The target was the sulfur carrier protein ThiS.

Target sequence: MRVTVDVKGEETHEVDLETAEGTPAARSSPPTYAELLAAIDYSPHEVSVLVDGHPVPEDQPVETDEVTVLRLIKGG

Starting minibinder: SLRALRRRKRRLARKLKRLTDVYEERGIGSPSEIRAYKKIARFARGRLSVEQMRELIGMLESAIAMHEGVIAAQ

This is the structural model for those sequences.
């Protein structure tokens, strides 16, 4: 399953959940959004994850192929 | 103007938080969904780029309209 992750104001990432680095290949369940963020080197503490215009908990399994991420701009 | 965008963002974020609190009081939605909405409302009070603010404003308006519709249907 390929997931498009649009980091608003930055760049778009394509992550293949079956073969992506940092994603275990032998999982019996889908990775969580937190694990998806780790695959593209983002911390759940620095971002908010959105699906279909709604924020989602980062500990929820990824069940969509399109994800939007808002990154907090750190002062400085 | 940038100042106008910031004011609209904060107003919408505050309104979304208020509606999310109503959800929590009435037991509408899951606890994890409520936490996610509260996180985005808190996030919206932080510093964002102009592009992020525009995207967030559109999303906040859509989320608010949905929540108002759900509450009105009660």
């Amino acid at each position: 399953m390929r997931v498009t992750v649009d980091v608003k104001g930055e760049e778009t990432h394509e992550v293949d959940l079956e073969t992506a680095e940092g994603t275990p290949a032998a999982r019996s369940s889908p990775p969580t959004y937190a694990e998806l963020l780790a695959a593209i080197d983002y911390s759940p503490h620095e971002v908010s994850v959105l699906v279909d215009g709604h924020p989602v908990p980062e500990d929820q399994p990824v069940e969509t192929d399109e994800v939007t991420v808002l990154r907090l701009i750190k002062g400085g | 103007s940038l100042r106008a965008l910031r004011r609209r963002k904060r107003r919408l974020a505050r309104k979304l938080k208020r509606l999310t609190d109503v959800y929590e009081e009435r037991g509408i939605g899951s606890p994890s969904e409520i936490r996610a909405y509260k996180k985005i409302a808190r996030f919206a009070r932080g510093r964002l780029s102009v592009e992020q603010m525009r995207e967030l404003i559109g999303m906040l308006e859509s989320a608010i309209a949905m929540h108002e519709g759900v509450i009105a249907a009660q």

All structures and binding effects described here came from computation rather than measurement.

## Step 1

The binder first received K39F, E51N and E55D. K39, on helix 2, had hydrogen-bonded to the backbone of target P44 and V47. On helix 3, E51 had grazed target G9, and E55 had formed a salt bridge with target K8. Predicted binding was weaker, and no reliable pose emerged. Phenylalanine cannot make lysine's side-chain hydrogen bonds, which may have contributed.

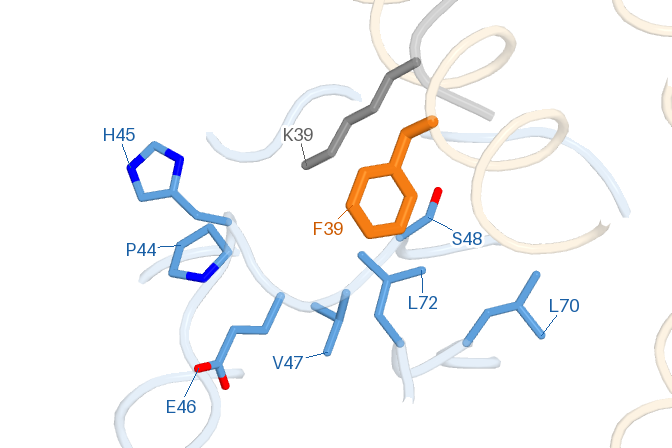
K39F near target P44, V47 and S48, with the old side chain gray, the new one orange and target residues blue. Dashes in these pictures mark polar contacts in a single prediction; the text goes by what most predictions agree on, which may be fewer bonds.

## Step 2

A36L, Y37F and E55R came next. A36 had rested on target P55, V56 and P57, Y37 on target H54 and P55, and E55 on target K8. The variant was predicted to bind worse and could not be placed with confidence. Leucine may have crowded a snug site, or arginine may have repelled the target's lysine.

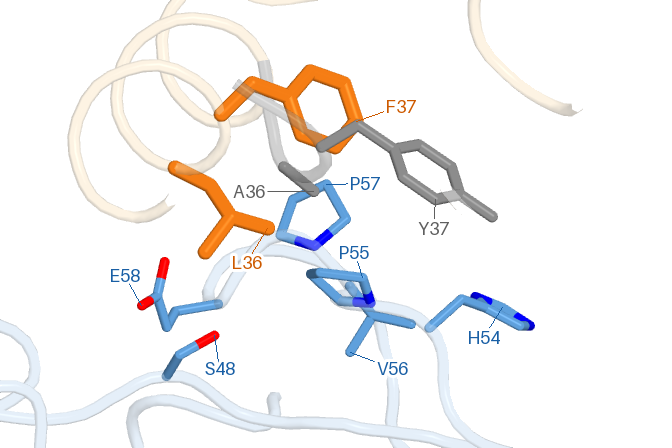
A36L and Y37F beside target H54, P55, V56 and P57.

## Step 3

K39V replaced the backbone-bonding lysine, and F43E replaced a helix 2 ring lying against target V47, S48 and L72. Predicted affinity fell, leaving the starting design as the running best. The pose was uncertain, but burying a charge against valine and leucine would probably be costly.

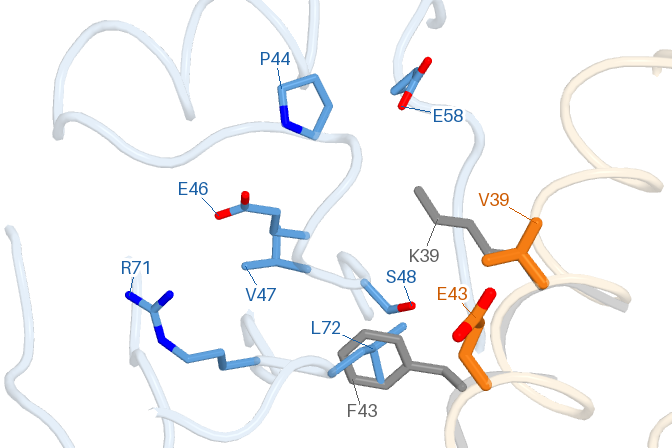
F43E and K39V near target P44, V47, S48 and L72.

## Step 4

K39H was paired with R47D. K39 had bonded to target P44 and V47, while R47, in the loop after helix 2, had only brushed target L72 and I73. Predicted binding was stronger, and both substitutions entered the running best.

H39 kept the lysine's hydrogen bonds. D47 lay against target G76 and formed a main-chain hydrogen bond with the backbone of target I73. Either substitution could have supplied the gain.

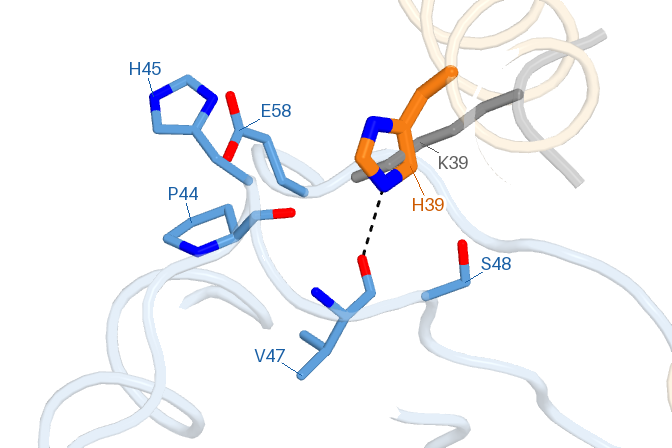
K39H beside target P44, H45 and V47.

## Step 5

This step combined G29D, I40L and F43I. Loop residue G29 had no lasting target contact, I40 on helix 2 touched target P55, and F43 now covered target V47, S48, L70, R71 and L72. By the model, the variant was far less likely to bind. With no dependable pose, the loss could not be traced to one substitution.

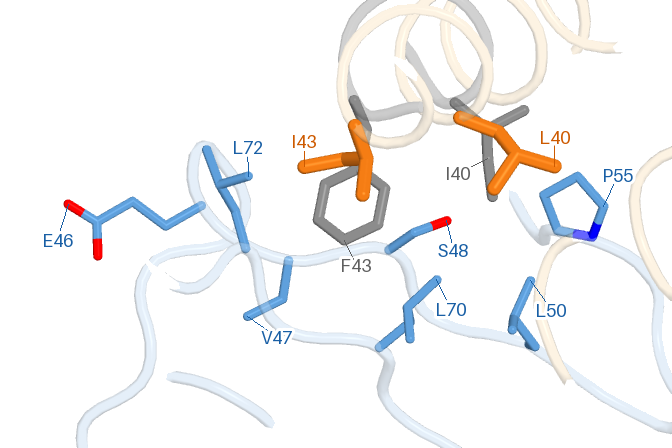
F43I and I40L near target V47, P55, L70 and L72.

## Step 6

A63M lengthened a helix 3 residue that had made no steady contact with the target. It was predicted to impair binding. M63 reached target L50, but the binder shifted, and its Q52 and E55 lost their packing on target L70. The new contact apparently did not repay that rearrangement.

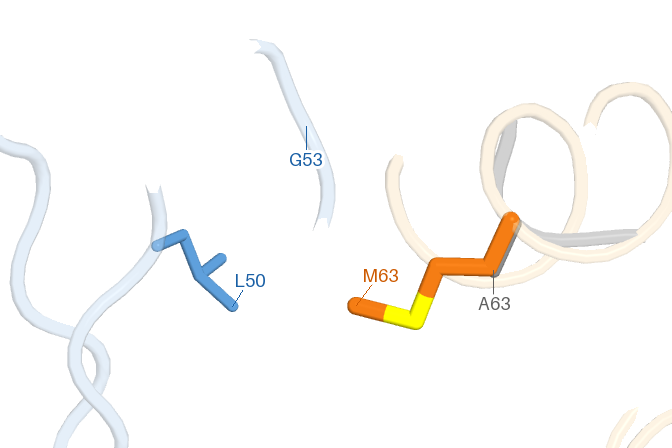
A63M near target L50 and G53, with the old binder laid onto the new pose.

## Step 7

F43T alone replaced the ring spanning target V47, S48 and L70 through L72. Predicted affinity fell sharply, and no convincing pose remained. Threonine was probably too small and polar to cover this largely hydrophobic patch.

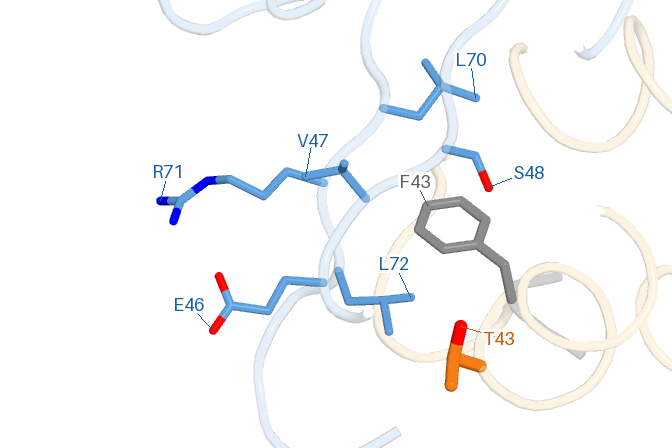
F43T near target V47, S48 and L72, with the variant laid onto the earlier design's pose.

## Step 8

I40L changed a residue touching target P55, and D47R restored arginine beside target I73 and G76. Predicted binding was essentially unchanged, so the running best stood. L40 still met P55, while R47 kept the aspartate's contacts and added a hydrogen bond to the backbone of target G75. The I73 bond used main-chain atoms, which may explain why either charge was tolerated.

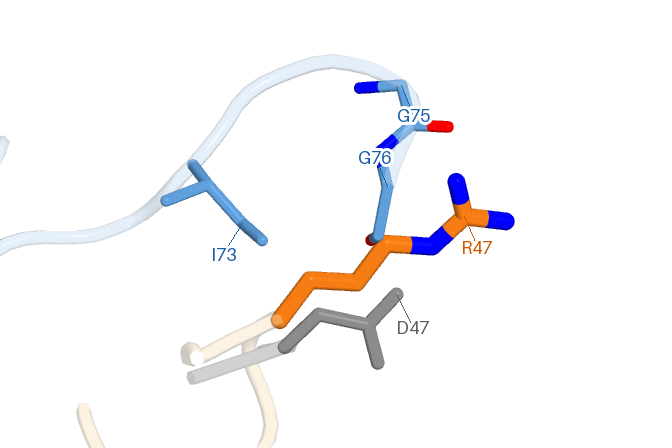
D47R beside target I73, G75 and G76.

## Step 9

R35Q and F43L altered helix 2, where R35 had formed a salt bridge with target D59 and F43 had covered the patch around target V47 and L72. The pair was predicted to bind much worse, with no trustworthy pose. Loss of the charge pair, poorer packing by leucine, or both may have been responsible.

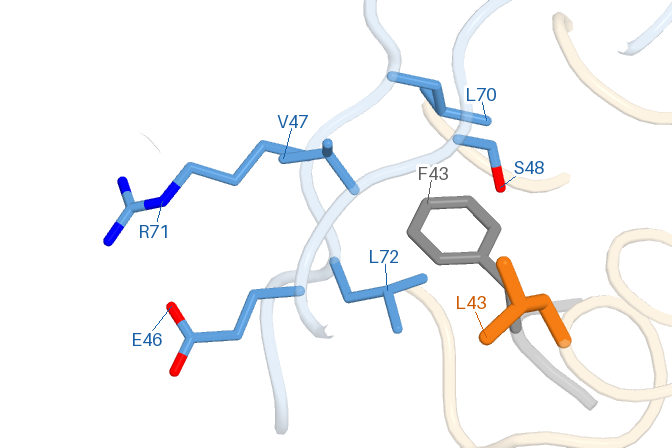
F43L facing target V47, S48, L70 and L72.

## Step 10

R45S shortened a helix 2 residue with no persistent partner on the target. Predicted binding was much weaker, and the binder's placement became uncertain. The contacts did not explain this loss.

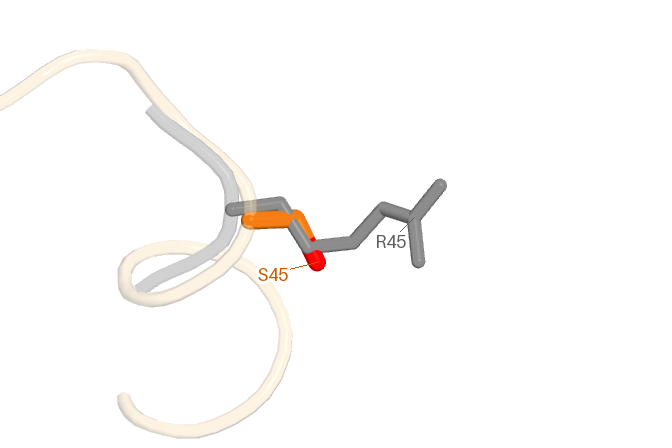
R45S, with no target residue close enough to be drawn.

## Step 11

G46S and E51Y were tried together. Loop residue G46 had skimmed target L72, and E51 had leaned on target K8. Predicted affinity dropped steeply, without a credible pose. Glycine permits backbone angles that other residues resist, so serine may have strained the loop, although the bulky tyrosine could also have been at fault.

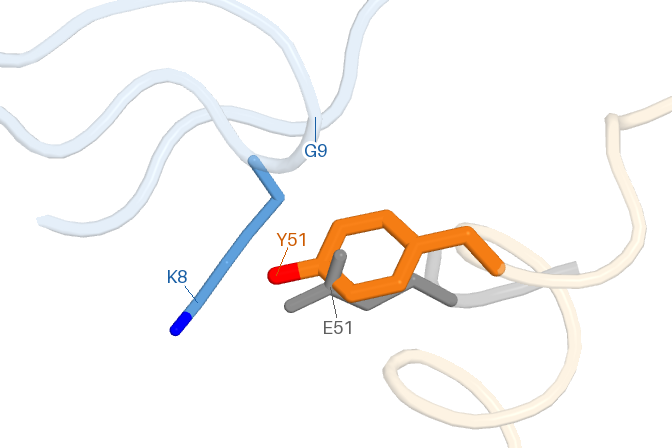
E51Y near target K8 and G9.

## Step 12

I40L, D47R and A63M were now combined. I40 had touched target P55, D47 had engaged target I73 and G76, and A63 had lacked a steady partner. The combination was predicted to improve binding and became the running best.

L40 stayed on target P55, R47 kept the backbone bond to target I73 and packed against it, and M63 settled on target H54 and P55. A63M alone had met target L50 and fared worse, while the other two together had been neutral. Methionine's value therefore seemed to depend on the accompanying substitutions, perhaps through where they let it sit.

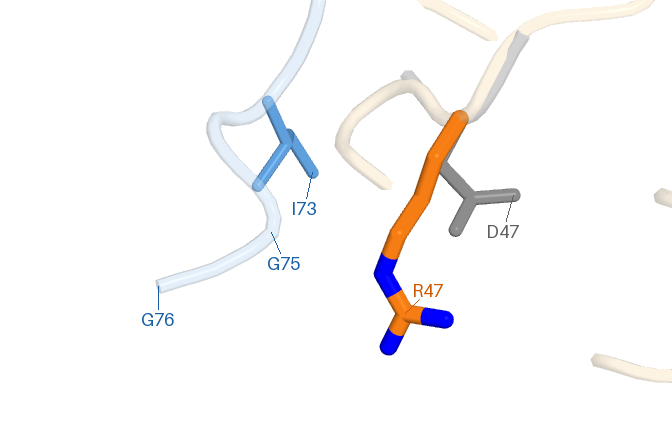
D47R alongside target I73, G75 and G76.

## Step 13

H67K changed a helix 3 position without steady target contact. Predicted affinity rose, and K67 was carried forward. The lysine found no lasting partner either, so direct contacts offered no explanation.

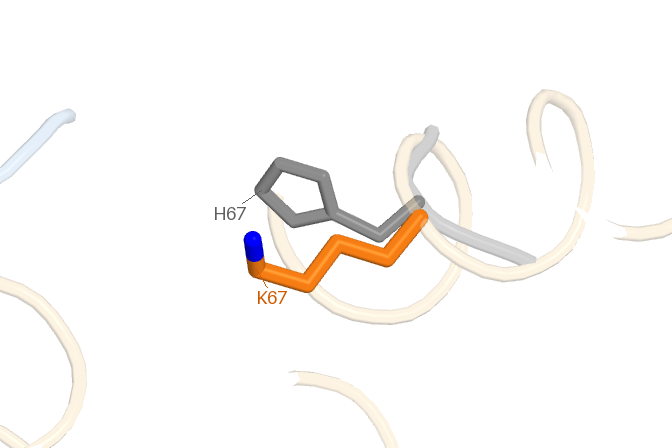
H67K, with no target residue near enough to show.

## Step 14

Y37F and F43M followed. Y37 had rested on target P55, and F43 on target E46 through S48 and L70 through L72. The variant was less likely to bind, by the model. F37 retained P55, and M43 held the same patch except L70. Methionine's flexibility or the missing tyrosine hydroxyl might account for the decline.

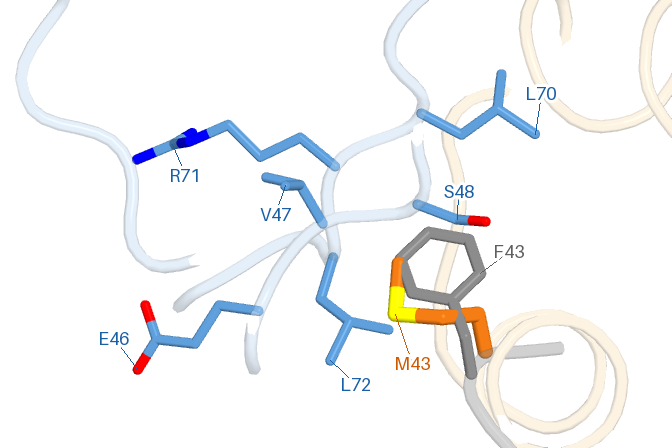
F43M near target V47, S48, L70 and L72.

## Step 15

F43K replaced the same ring, while M59I changed a helix 3 residue lying on target L50 and G53. Predicted binding was far weaker. I59 touched target L50 and L70. K43 bonded to the backbone of target H45 but kept only L72 from the old patch, and binder R47 lost its hold on target I73. A charge at position 43 probably suited this surface poorly, though its effect was not isolated.

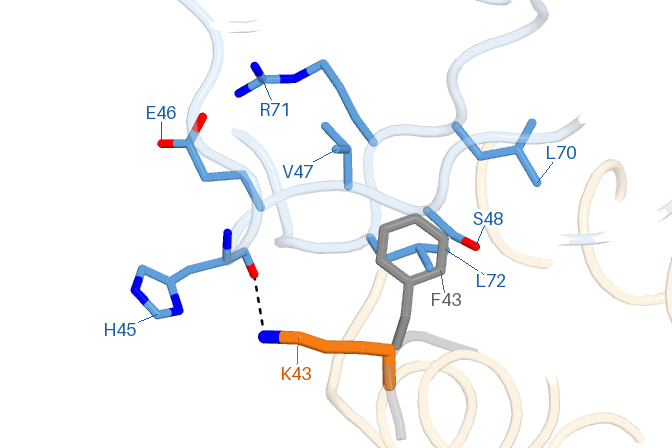
F43K near target H45, V47 and L72.

## Step 16

E33M and E51A removed glutamates that had lightly touched target P57 and G9, respectively. Predicted affinity stayed about level, and neither was kept. M33, on helix 2, packed against P57, while A51 made no steady contact. Both effects may have been small, or they may have cancelled.

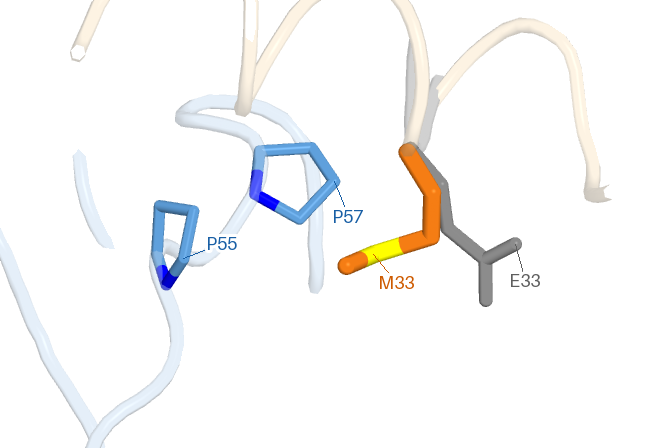
E33M beside target P55 and P57.

## Step 17

E51N alone revisited the glutamate that grazed target G9. It was predicted to impair binding severely and gave no reliable pose. Alanine had been tolerated here alongside E33M, so lost charge seemed an insufficient reason, and the contacts suggested no other.

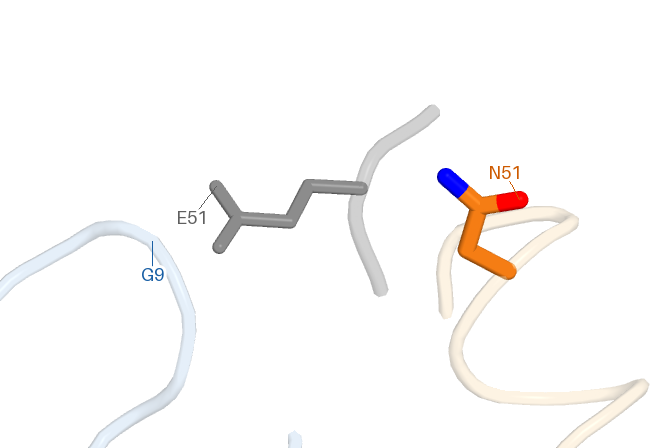
E51N near target G9, with the variant laid onto the earlier design's pose.

## Step 18

F43I was paired with E55Q. F43 had covered target E46 through S48 and L70 through L72, while E55 now scarcely reached target K8. The variant was predicted to bind better and became the running best.

I43 packed on target E46, V47, S48 and L72, and Q55 on target K8. Binder H39 gained a bond to the backbone of target P44 and contact with H45 and S48. Compact, hydrophobic isoleucine may have let helix 2 settle closer. However, F43I was also part of the large loss in step 5, so context or E55Q may have been decisive.

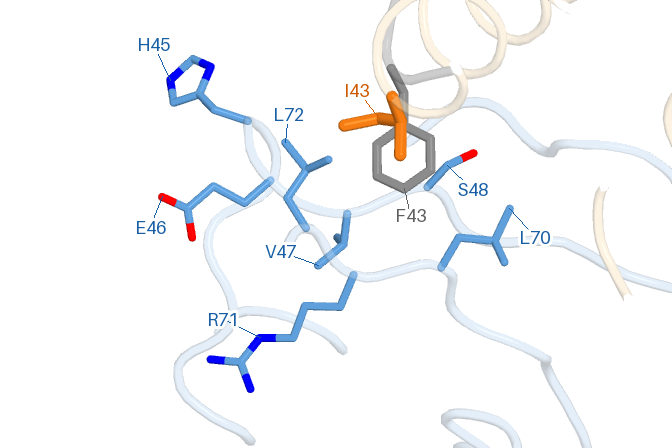
F43I against target E46, V47, S48 and L72.

## Step 19

H39K and Q55E restored two starting residues. H39 had bonded to target P44 and V47 and touched H45 and S48, while Q55 had lain against target K8. Predicted affinity fell greatly. Yet K39 kept the backbone bonds and formed a salt bridge with target E58, and E55 formed one with target K8. These bridges may not have repaid the cost of stripping water from their charges and losing histidine's packing.

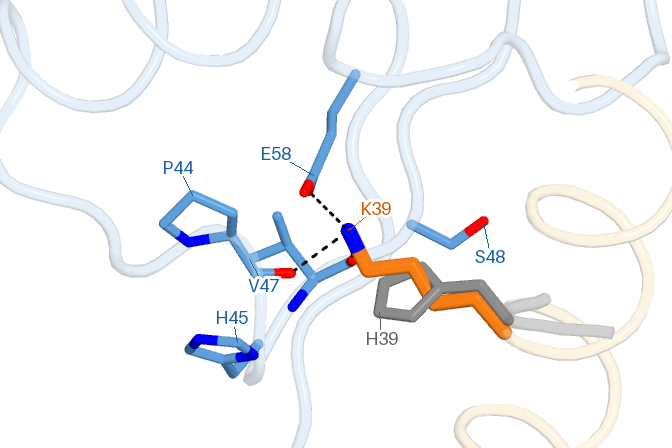
H39K near target P44, V47 and E58.

## The overall best design

The design from step 18 was best overall, with far stronger predicted binding than the start and a confidently modelled interface. It carried K39H, I40L, F43I, E55Q, A63M and H67K.

Final sequence: SLRALRRRKRRLARKLKRLTDVYEERGIGSPSEIRAYKHLARIARGRLSVEQMRQLIGMLESMIAMKEGVIAAQ

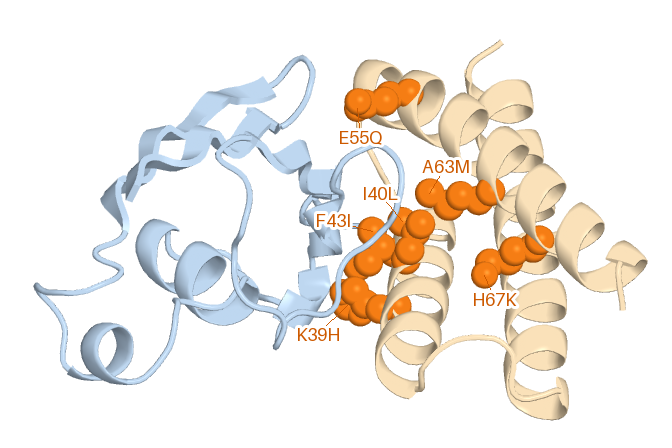
The final complex, with the target pale blue, the binder pale orange and side chains that differ from the start as orange spheres.

## What the predictions favored

The predictions favored a hydrophobic residue at binder position 43, against target V47, S48 and L72: phenylalanine or, in the final context, isoleucine. Beside it they favored H39, which could both pack and hydrogen-bond to the target backbone. Binder A36, Y37, L40 and M63 gave target P55 a largely nonpolar cover, while binder L48, L56 and M59 covered target L70 or L50.

Polar contacts completed the interface. The backbone of binder residue 47 bonded to target I73, Q52 bonded to the backbone of target R71, R35 paired with target D59, and neutral Q55 rested on target K8.

The predictions argued against charged or small polar residues at binder position 43, asparagine at 51 and serine at 45. Variants with a nonpolar residue at 39, a larger one at 36 or 46, or the restored K39 and E55 pair also fared worse, although none of those substitutions was tested alone.